The starting design is a helical minibinder of 86 residues that lies against a YCII-related domain-containing protein from Microbacterium sp.

Target sequence: MTTYLVLYRRPAAAPDPMADPDPQAMAEGKAAWGAWLRGAGDAVVDFGSPTFPVEPAEGPDRISGFTILQAGSRAELEWLLSTHPHRTEGSFEVHAFARPPGA

Starting binder sequence: SLEEEAEEIAKEFMKEVREEMGFGDLMNPEFSDPYIDFLKKRKELKEKAKSGEISEEELRRRLEELLEEFRRAYEEFRRRQEERRQ

A model of the two together, with the target as the first chain:
């Protein structure tokens, strides 16, 4: 079992969806993210949160949030991300946590 | 234009929400339905102003009332969360 920090990334030029949220889009997003979370079950270590750059983003995309997942294999992790609602809005940056001592 | 000004006024009130309320709270299942309802009412008021049904002054007044109602709901949600942690 390996734990991963997963960073959500999106195009830097895309409008900030939190600046003027649409209620229908928010309800649809809530439903899709909720369904994914229920399917992922114990694979989700931390829901995460959206994040915003403190300094302006310099590249073509920016980090827009995070989650912490656990999976028993790379295949399981890849399946989890392939079904994730964010996949249609951007990409994922994946980092394995270092194994804690005595784990 | 009427449309541009109504859009900016509605965004102004979203800045207050973002400054006062945690995103994790807004997406918490126990509070996200009130948040979505707030967004629906905000959109309805914005559309009335864009069509000319209400003035910019009336839009601001109604959004202030809506935000106060939403702020009270948020404070109640926060109080319940604090009670569970105690």
């Amino acid at each position: 079992m390996t734990t991963y920090l997963v960073l959500y990334r999106r195009p830097a030029a895309a409008p900030d969806p939190m600046a003027d949220p649409d209620p229908q889009a928010m309800a649809e997003g809530k439903a899709a993210w909720g369904a994914w979370l229920r399917g992922a079950g114990d694979a989700v270590v931390d829901f995460g949160s959206p994040t915003f750059p403190v300094e302006p983003a310099e590249g073509p995309d920016r980090i827009s949030g995070f989650t912490i997942l656990q999976a028993g294999s790379r295949a399981e992790l890849e399946w989890l991300l392939s079904t994730h609602p964010h996949r249609t809005e951007g990409s994922f940056e994946v980092h394995a946590f270092a194994r804690p001592p005595g784990a | 234009s009427l449309e541009e000004e109504a859009e900016e006024i509605a965004k102004e009130f979203m800045k207050e929400v973002r400054e006062e309320m945690g995103f994790g709270d807004l997406m918490n299942p126990e509070f996200s339905d009130p948040y979505i309802d707030f967004l629906k009412k905000r959109k309805e008021l914005k559309e009335k102003a864009k069509s000319g049904e209400i003035s910019e002054e009336e839009l601001r007044r109604r959004l202030e009332e809506l935000l106060e109602e939403f702020r009270r709901a948020y404070e109640e949600f926060r109080r319940r969360q604090e009670e569970r942690r105690q």

The binder's third helix supplies most of the interface, setting nonpolar side chains against target Pro21, Pro23, Met26 and Ala27, and charged ones against target Asp20, Asp22 and Lys30. The first helix meets the target between Asp16 and Pro21, while the second reaches target Met18, Met26 and Pro50. All structures and binding effects described here are computed predictions, not measurements. Mutations are always in the binder, and each variant is compared with the reference, the best design up to that point.

S32D alters a third-helix serine that hydrogen-bonds to target Lys30. Predicted binding is essentially unchanged, and the starting design remains the reference. Asp32 forms a salt bridge with the same lysine, while binder Met27 loses touch with target Met26. One polar interaction appears to substitute for another.

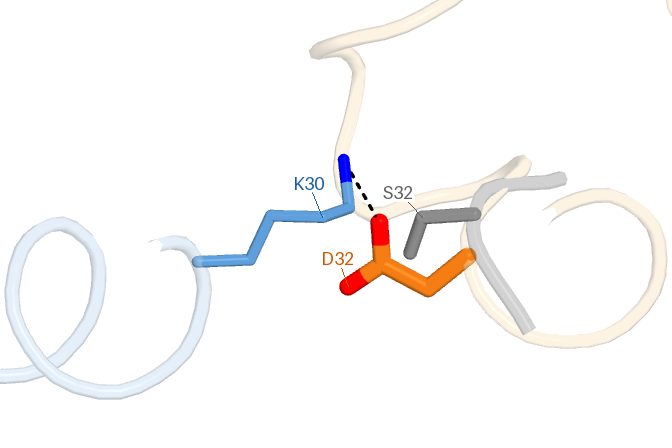
S32D beside target Lys30, with the old side chain in gray, the new one in orange and the target in blue. Here and below, any dashes link polar atoms that lie close in one sampled model; the text follows the consensus of the predictions, so the two can differ.

L39Q replaces a third-helix leucine that rests on target Pro21, Pro23 and Met26. Next to the reference, this variant is predicted to bind far worse. No reliable pose emerges, plausibly because a polar amide is poorly suited to a patch of proline rings and methionine.

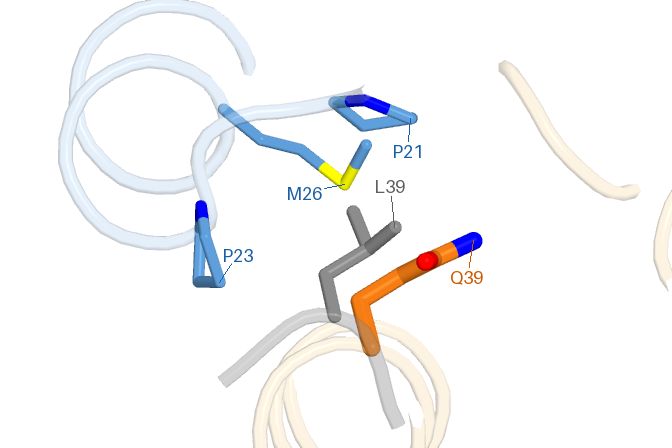
L39Q with target Pro21, Pro23 and Met26.

In M14F/R18E/R72K, binder Met14 originally touches target Pro21, binder Arg18 pairs with target Asp16 and leans on Met18, and binder Arg72 has no stable target contact. The variant seems, in the prediction, to bind much less strongly than the reference. Its placement is uncertain. Putting a glutamate near target Asp16 is a possible cause, although the mutations are not separated.

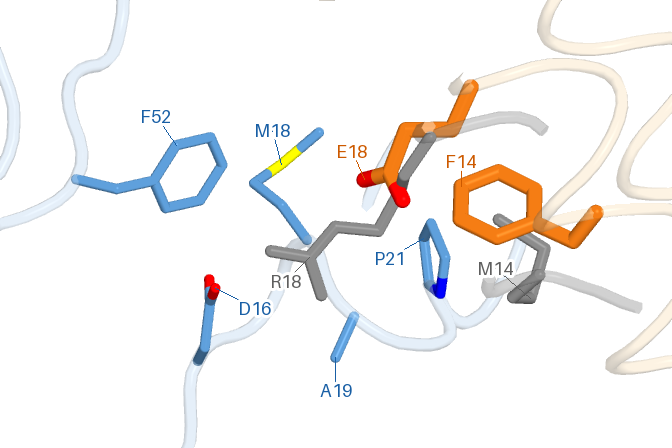
M14F and R18E with target Asp16, Met18, Ala19, Pro21 and Phe52.

F23I changes a second-helix phenylalanine lying against target Met18 and Pro50. The mutation is expected to make little difference to binding and is not retained. Ile23 touches target Phe52 instead, which suggests a roughly even exchange of nonpolar contacts.

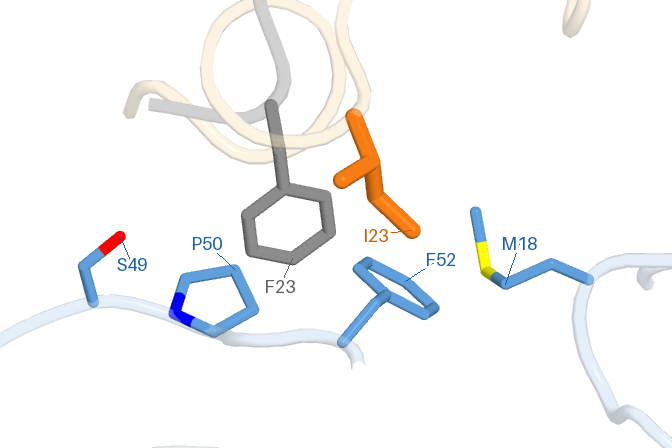
F23I with target Met18, Ser49, Pro50 and Phe52.

K11E reverses the charge of a first-helix lysine that lies against target Asp20. What it produces is weaker predicted binding. The variant has no dependable pose. Binder Glu7 is already close to that aspartate, so another carboxylate probably adds repulsion.

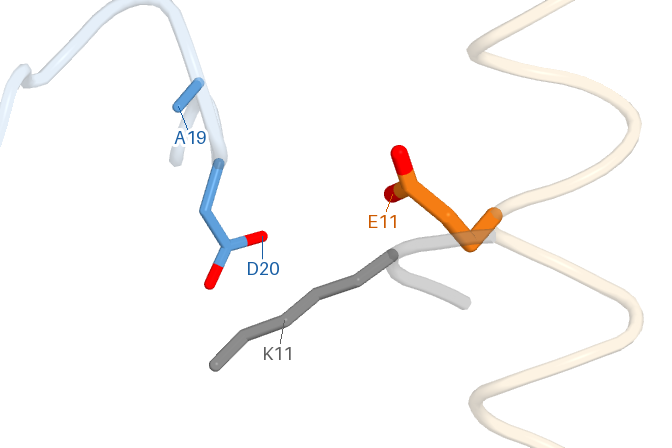
K11E with target Ala19 and Asp20.

I36M/K40Q/K46Y alters the third helix, where Ile36 contacts target Met26 and Ala27, Lys40 contacts target Pro23, and Lys46 forms a salt bridge with target Asp20. Together the mutations make modelled binding much weaker. The binder cannot be placed reliably; loss of the charge pair and disturbed packing may both contribute.

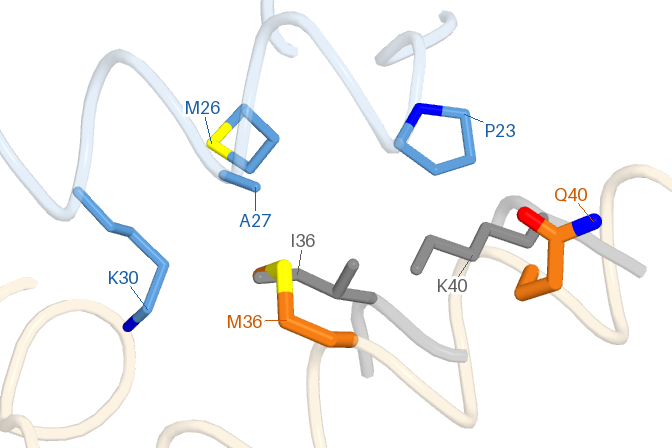
I36M and K40Q with target Pro23, Met26, Ala27 and Lys30.

K46R exchanges the lysine paired with target Asp20 for arginine. Predicted binding is greatly improved, and this variant becomes the reference. Arg46 keeps the salt bridge, but the pose shifts. Binder Phe23 gains contacts with target Tyr8, Trp33 and Phe47, while binder Glu7 and Lys11 leave target Asp20 and binder Met14 leaves target Pro21. The benefit probably comes from the new aromatic packing and reduced repulsion, though the contacts do not show why arginine prompts the shift.

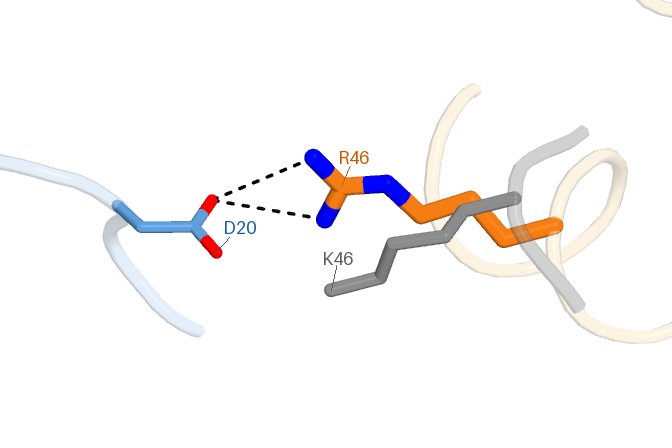
K46R with target Asp20.

R18K/G22P/R46K changes Arg18, now against target Met18 and Phe52; the loop residue Gly22, which grazes target Gly48, Ser49 and Pro50; and Arg46, the partner of target Asp20. Compared with the new reference, the variant is predicted to bind far worse. Lys18 and Lys46 pair with target Asp16 and Asp20, respectively, but binder Phe23 loses target Tyr8 and Trp33 and its backbone hydrogen bond to target Gly48. Several starting contacts return, including binder Glu7 near target Asp20, suggesting that the shift is largely undone.

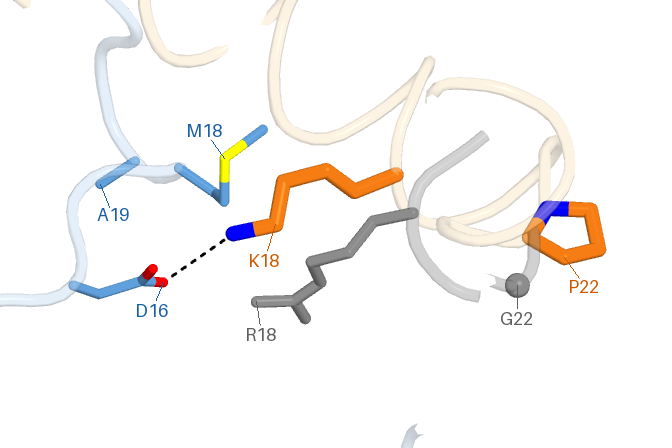
R18K and G22P with target Asp16, Met18 and Ala19, the old binder superimposed on the new pose.

R18Y/E19K/M27I replaces the same Arg18, along with Glu19, which brushes target Phe52, and Met27, which sits on target Lys30, Trp33 and Phe47. It appears from the model that the variant binds much less strongly. No clear pose is found. A β-branched isoleucine may fit the aromatic surface less well than flexible methionine, but the other mutations could equally be responsible.

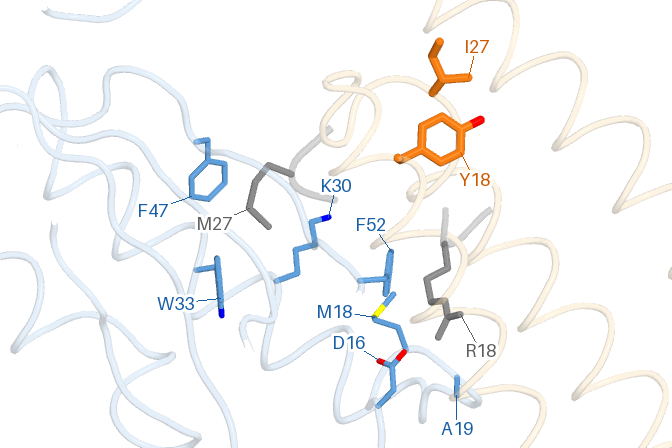
R18Y and M27I overlaid on the reference pose, near target Asp16, Met18, Lys30, Trp33, Phe47 and Phe52.

F23W enlarges the ring held among target Tyr8, Trp33 and Phe47 through Pro50. This mutation is predicted to make the design bind far worse. Trp23 touches target Met18, Phe47, Ser49 and Pro50, but misses Tyr8, Trp33 and the Gly48 hydrogen bond. Binder Ser32 and Asp33 lose their polar links to target Lys30, which bonds to the backbone of binder Leu26 instead. The indole is probably too bulky to sit where the smaller ring does.

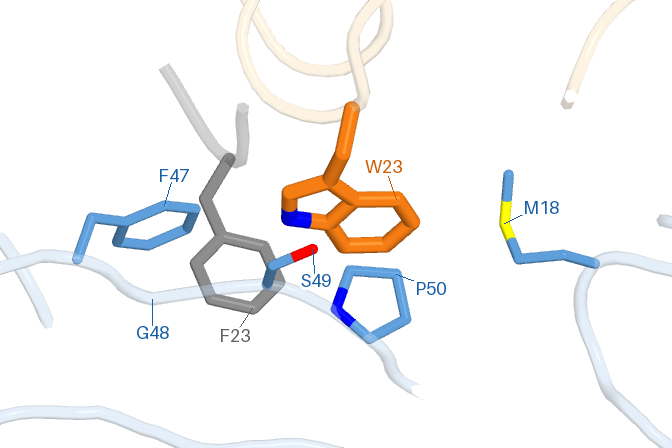
F23W with target Met18 and Phe47 through Pro50, the old binder superimposed on the new pose.

G22I/Y35I/I36W affects the glycine skirting target Gly48 through Pro50, Tyr35 on target Met26, and Ile36 on target Met26 and Ala27. The computed result is much weaker binding. The complex has no well-defined arrangement, perhaps because added bulk at binder positions 22 and 36 crowds the target.

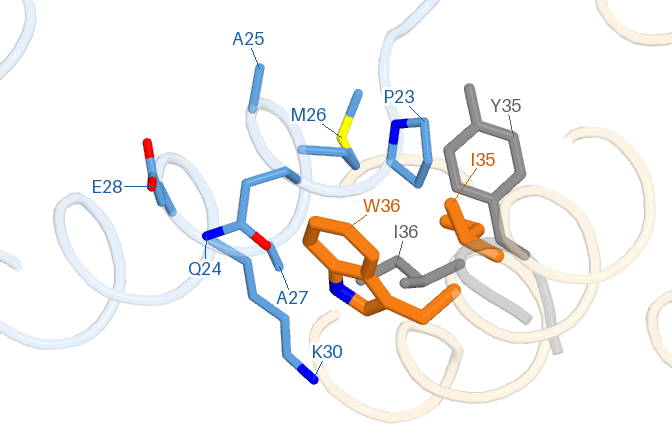
I36W and Y35I overlaid on the reference pose, near target Pro23 through Glu28 and Lys30.

S32G/L39V/K43Y changes Ser32, hydrogen-bonded to target Lys30; Leu39, on target Pro21 and Pro23; and Lys43, which pairs with target Asp22 and touches Pro23. The combination makes predicted binding far weaker. Val39 and Tyr43 keep the proline contacts, but the bridge to target Asp22 disappears, Gly32 scarcely reaches target Lys30, and binder Asp33 no longer pairs with that lysine. These polar losses likely outweigh new contacts made by the binder's first helix.

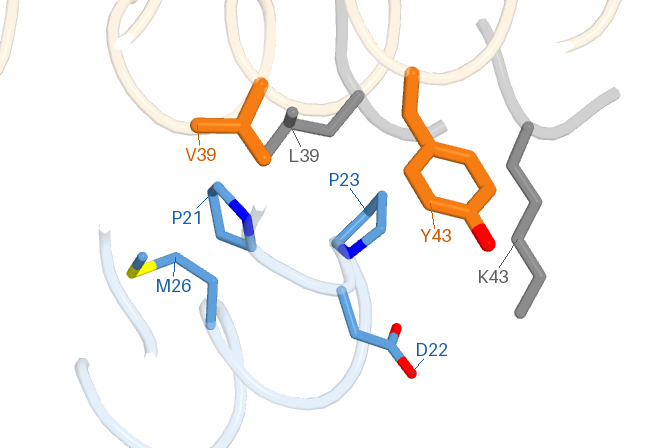
L39V and K43Y with target Pro21, Asp22, Pro23 and Met26.

F23W/S32N/L39I alters the ring in the target's aromatic pocket, the serine at target Lys30 and the leucine on target Pro21 and Pro23. In terms of predicted binding, the variant is severely impaired. It yields no trustworthy pose. F23W alone causes a large loss and may be sufficient here, leaving the other two effects unknown.

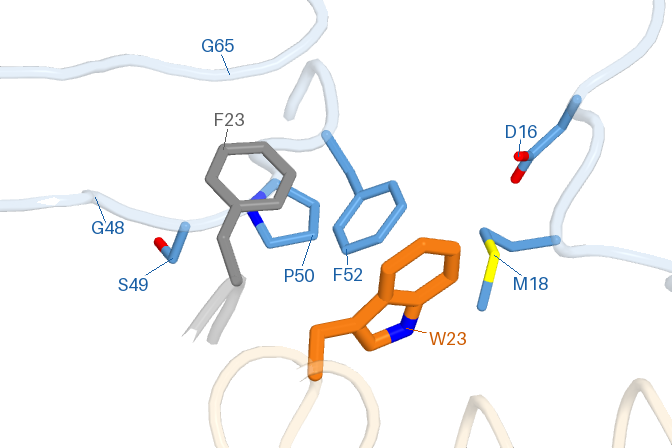
F23W overlaid on the reference pose, near target Met18, Gly48, Ser49, Pro50 and Phe52.

L26M/M27F/R46Y replaces Leu26, in light contact with target Met26 and Lys30; Met27, on target Lys30, Trp33 and Phe47; and Arg46, paired with target Asp20. Relative to the reference, the variant is expected to bind much worse. Its contacts cannot be assigned reliably. A rigid ring at binder position 27 may crowd the target, and tyrosine cannot maintain the salt bridge.

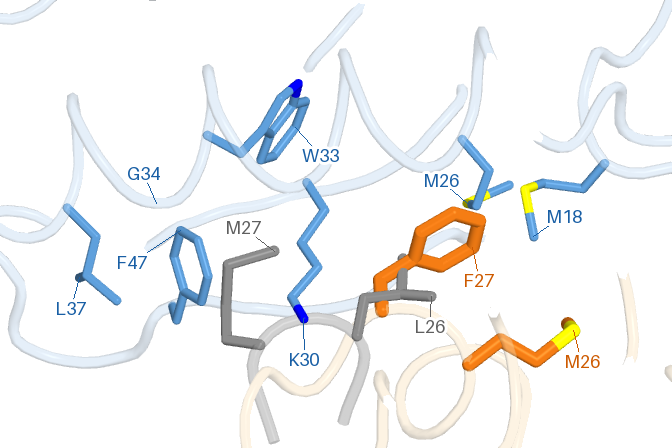
M27F and L26M overlaid on the reference pose, near target Met26, Lys30, Trp33, Gly34 and Phe47.

M14F/M21L/R60K changes Met14 and Arg60, neither in steady contact with the target, and the loop residue Met21, which grazes target Met18, Ser49 and Pro50. The variant seems to bind more strongly in the model, and all three mutations enter the reference. Phe14 and Lys60 make no stable target contact, and Leu21 only brushes target Ser49 and Pro50, so the contacts do not explain the gain.

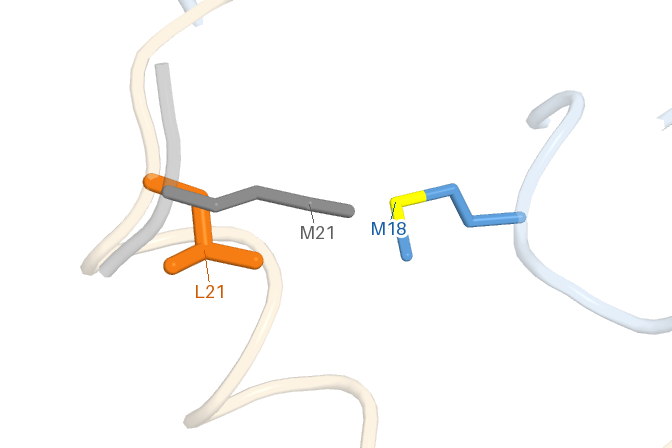
M21L with target Met18.

K43H replaces the lysine that bridges to target Asp22 and lies along Pro23. The mutation is predicted to make the design bind worse. His43 holds neither contact, presumably because histidine is shorter and mostly uncharged. This agrees with the loss of the same bridge in the variant containing K43Y.

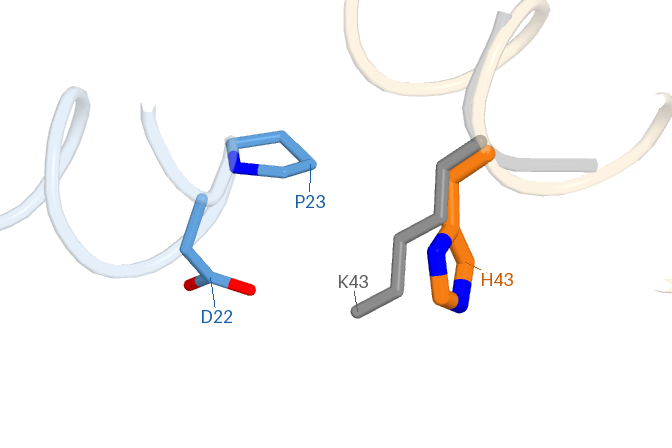
K43H with target Asp22 and Pro23.

F23Y/Y35F/R46K changes Phe23 in the aromatic pocket, Tyr35, now on target Met18 and Met26, and Arg46, paired with target Asp20. What it produces is tighter predicted binding, and the variant becomes the reference. Tyr23 preserves the pocket contacts and the backbone bond to target Gly48, and Phe35 keeps both methionines. Lys46 only just reaches target Asp20, which binder Glu7 again approaches; binder Phe14 gains target Pro21, and binder Leu39 loses target Met26. The new rings may suit their surroundings better, but no single mutation can be credited. Arg46 is evidently not needed to keep the pocket filled in this background.

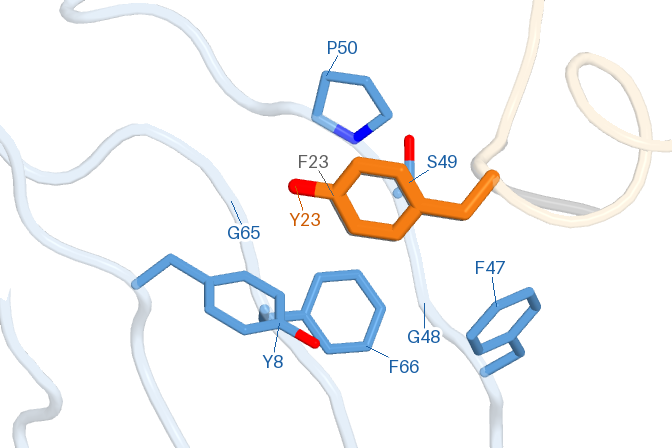
F23Y with target Tyr8, Phe47 through Pro50, Gly65 and Phe66.

M27Q replaces the methionine now lying on target Trp33, Gly34 and Phe47. It makes modelled binding no appreciably stronger or weaker, and the reference stands. Gln27 keeps target Phe47 and hydrogen-bonds to the backbone of target Lys30, while binder Leu39 regains target Met26. Glutamine is unbranched and flexible like methionine, and its hydrogen bond may offset the lost packing.

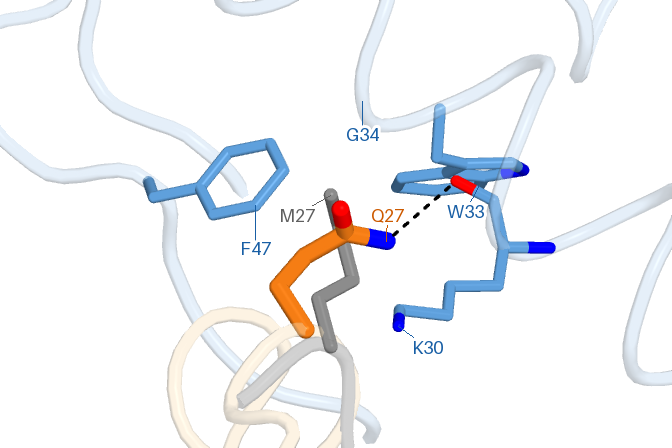
M27Q with target Lys30, Trp33, Gly34 and Phe47.

The best design overall is M14F/M21L/F23Y/Y35F/R60K, with position 46 back at its original lysine. Its interface is modelled with confidence, and it is predicted to bind far better than the starting design.

Final binder sequence: SLEEEAEEIAKEFFKEVREELGYGDLMNPEFSDPFIDFLKKRKELKEKAKSGEISEEELKRRLEELLEEFRRAYEEFRRRQEERRQ

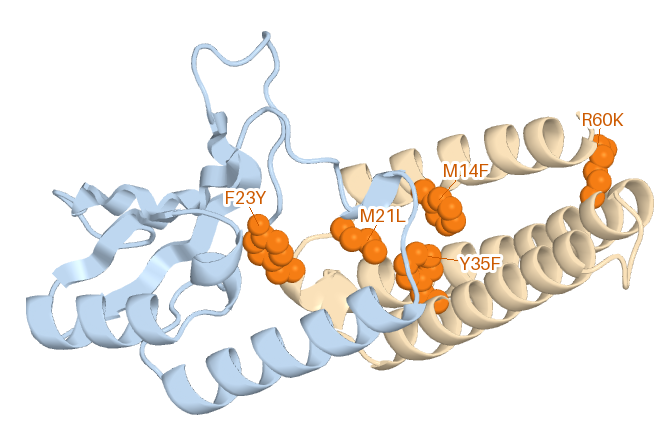
The final complex, with the target in pale blue, the binder in pale orange and side chains that differ from the start as orange spheres.

The predictions favor phenylalanine or tyrosine at binder position 23, seated among target Tyr8, Trp33 and Phe47 through Pro50, with a backbone hydrogen bond to Gly48. Beside it, position 27 accepts a flexible, unbranched methionine or glutamine. On the binder's third helix, nonpolar Phe35, Ile36 and Leu39 cover target Met18, Pro21, Pro23, Met26 and Ala27. Complementary charges border this surface: binder Arg18, Arg42 and Lys43 meet target Asp16, Asp20 and Asp22, respectively, while binder Asp33 and a serine or aspartate at position 32 engage target Lys30. Every favored design has arginine or lysine at position 46, although the advantage of arginine is isolated only in the starting background.

The clearest things to avoid in the binder are tryptophan at position 23, polar glutamine at 39, a negative charge at 11 and loss of the long, positive side chain at 43. Replacing Gly22, changing Arg18 or Ile36, placing isoleucine or phenylalanine at 27, and placing tyrosine at 46 also accompany large predicted losses, but only in combinations, so those cautions are less certain.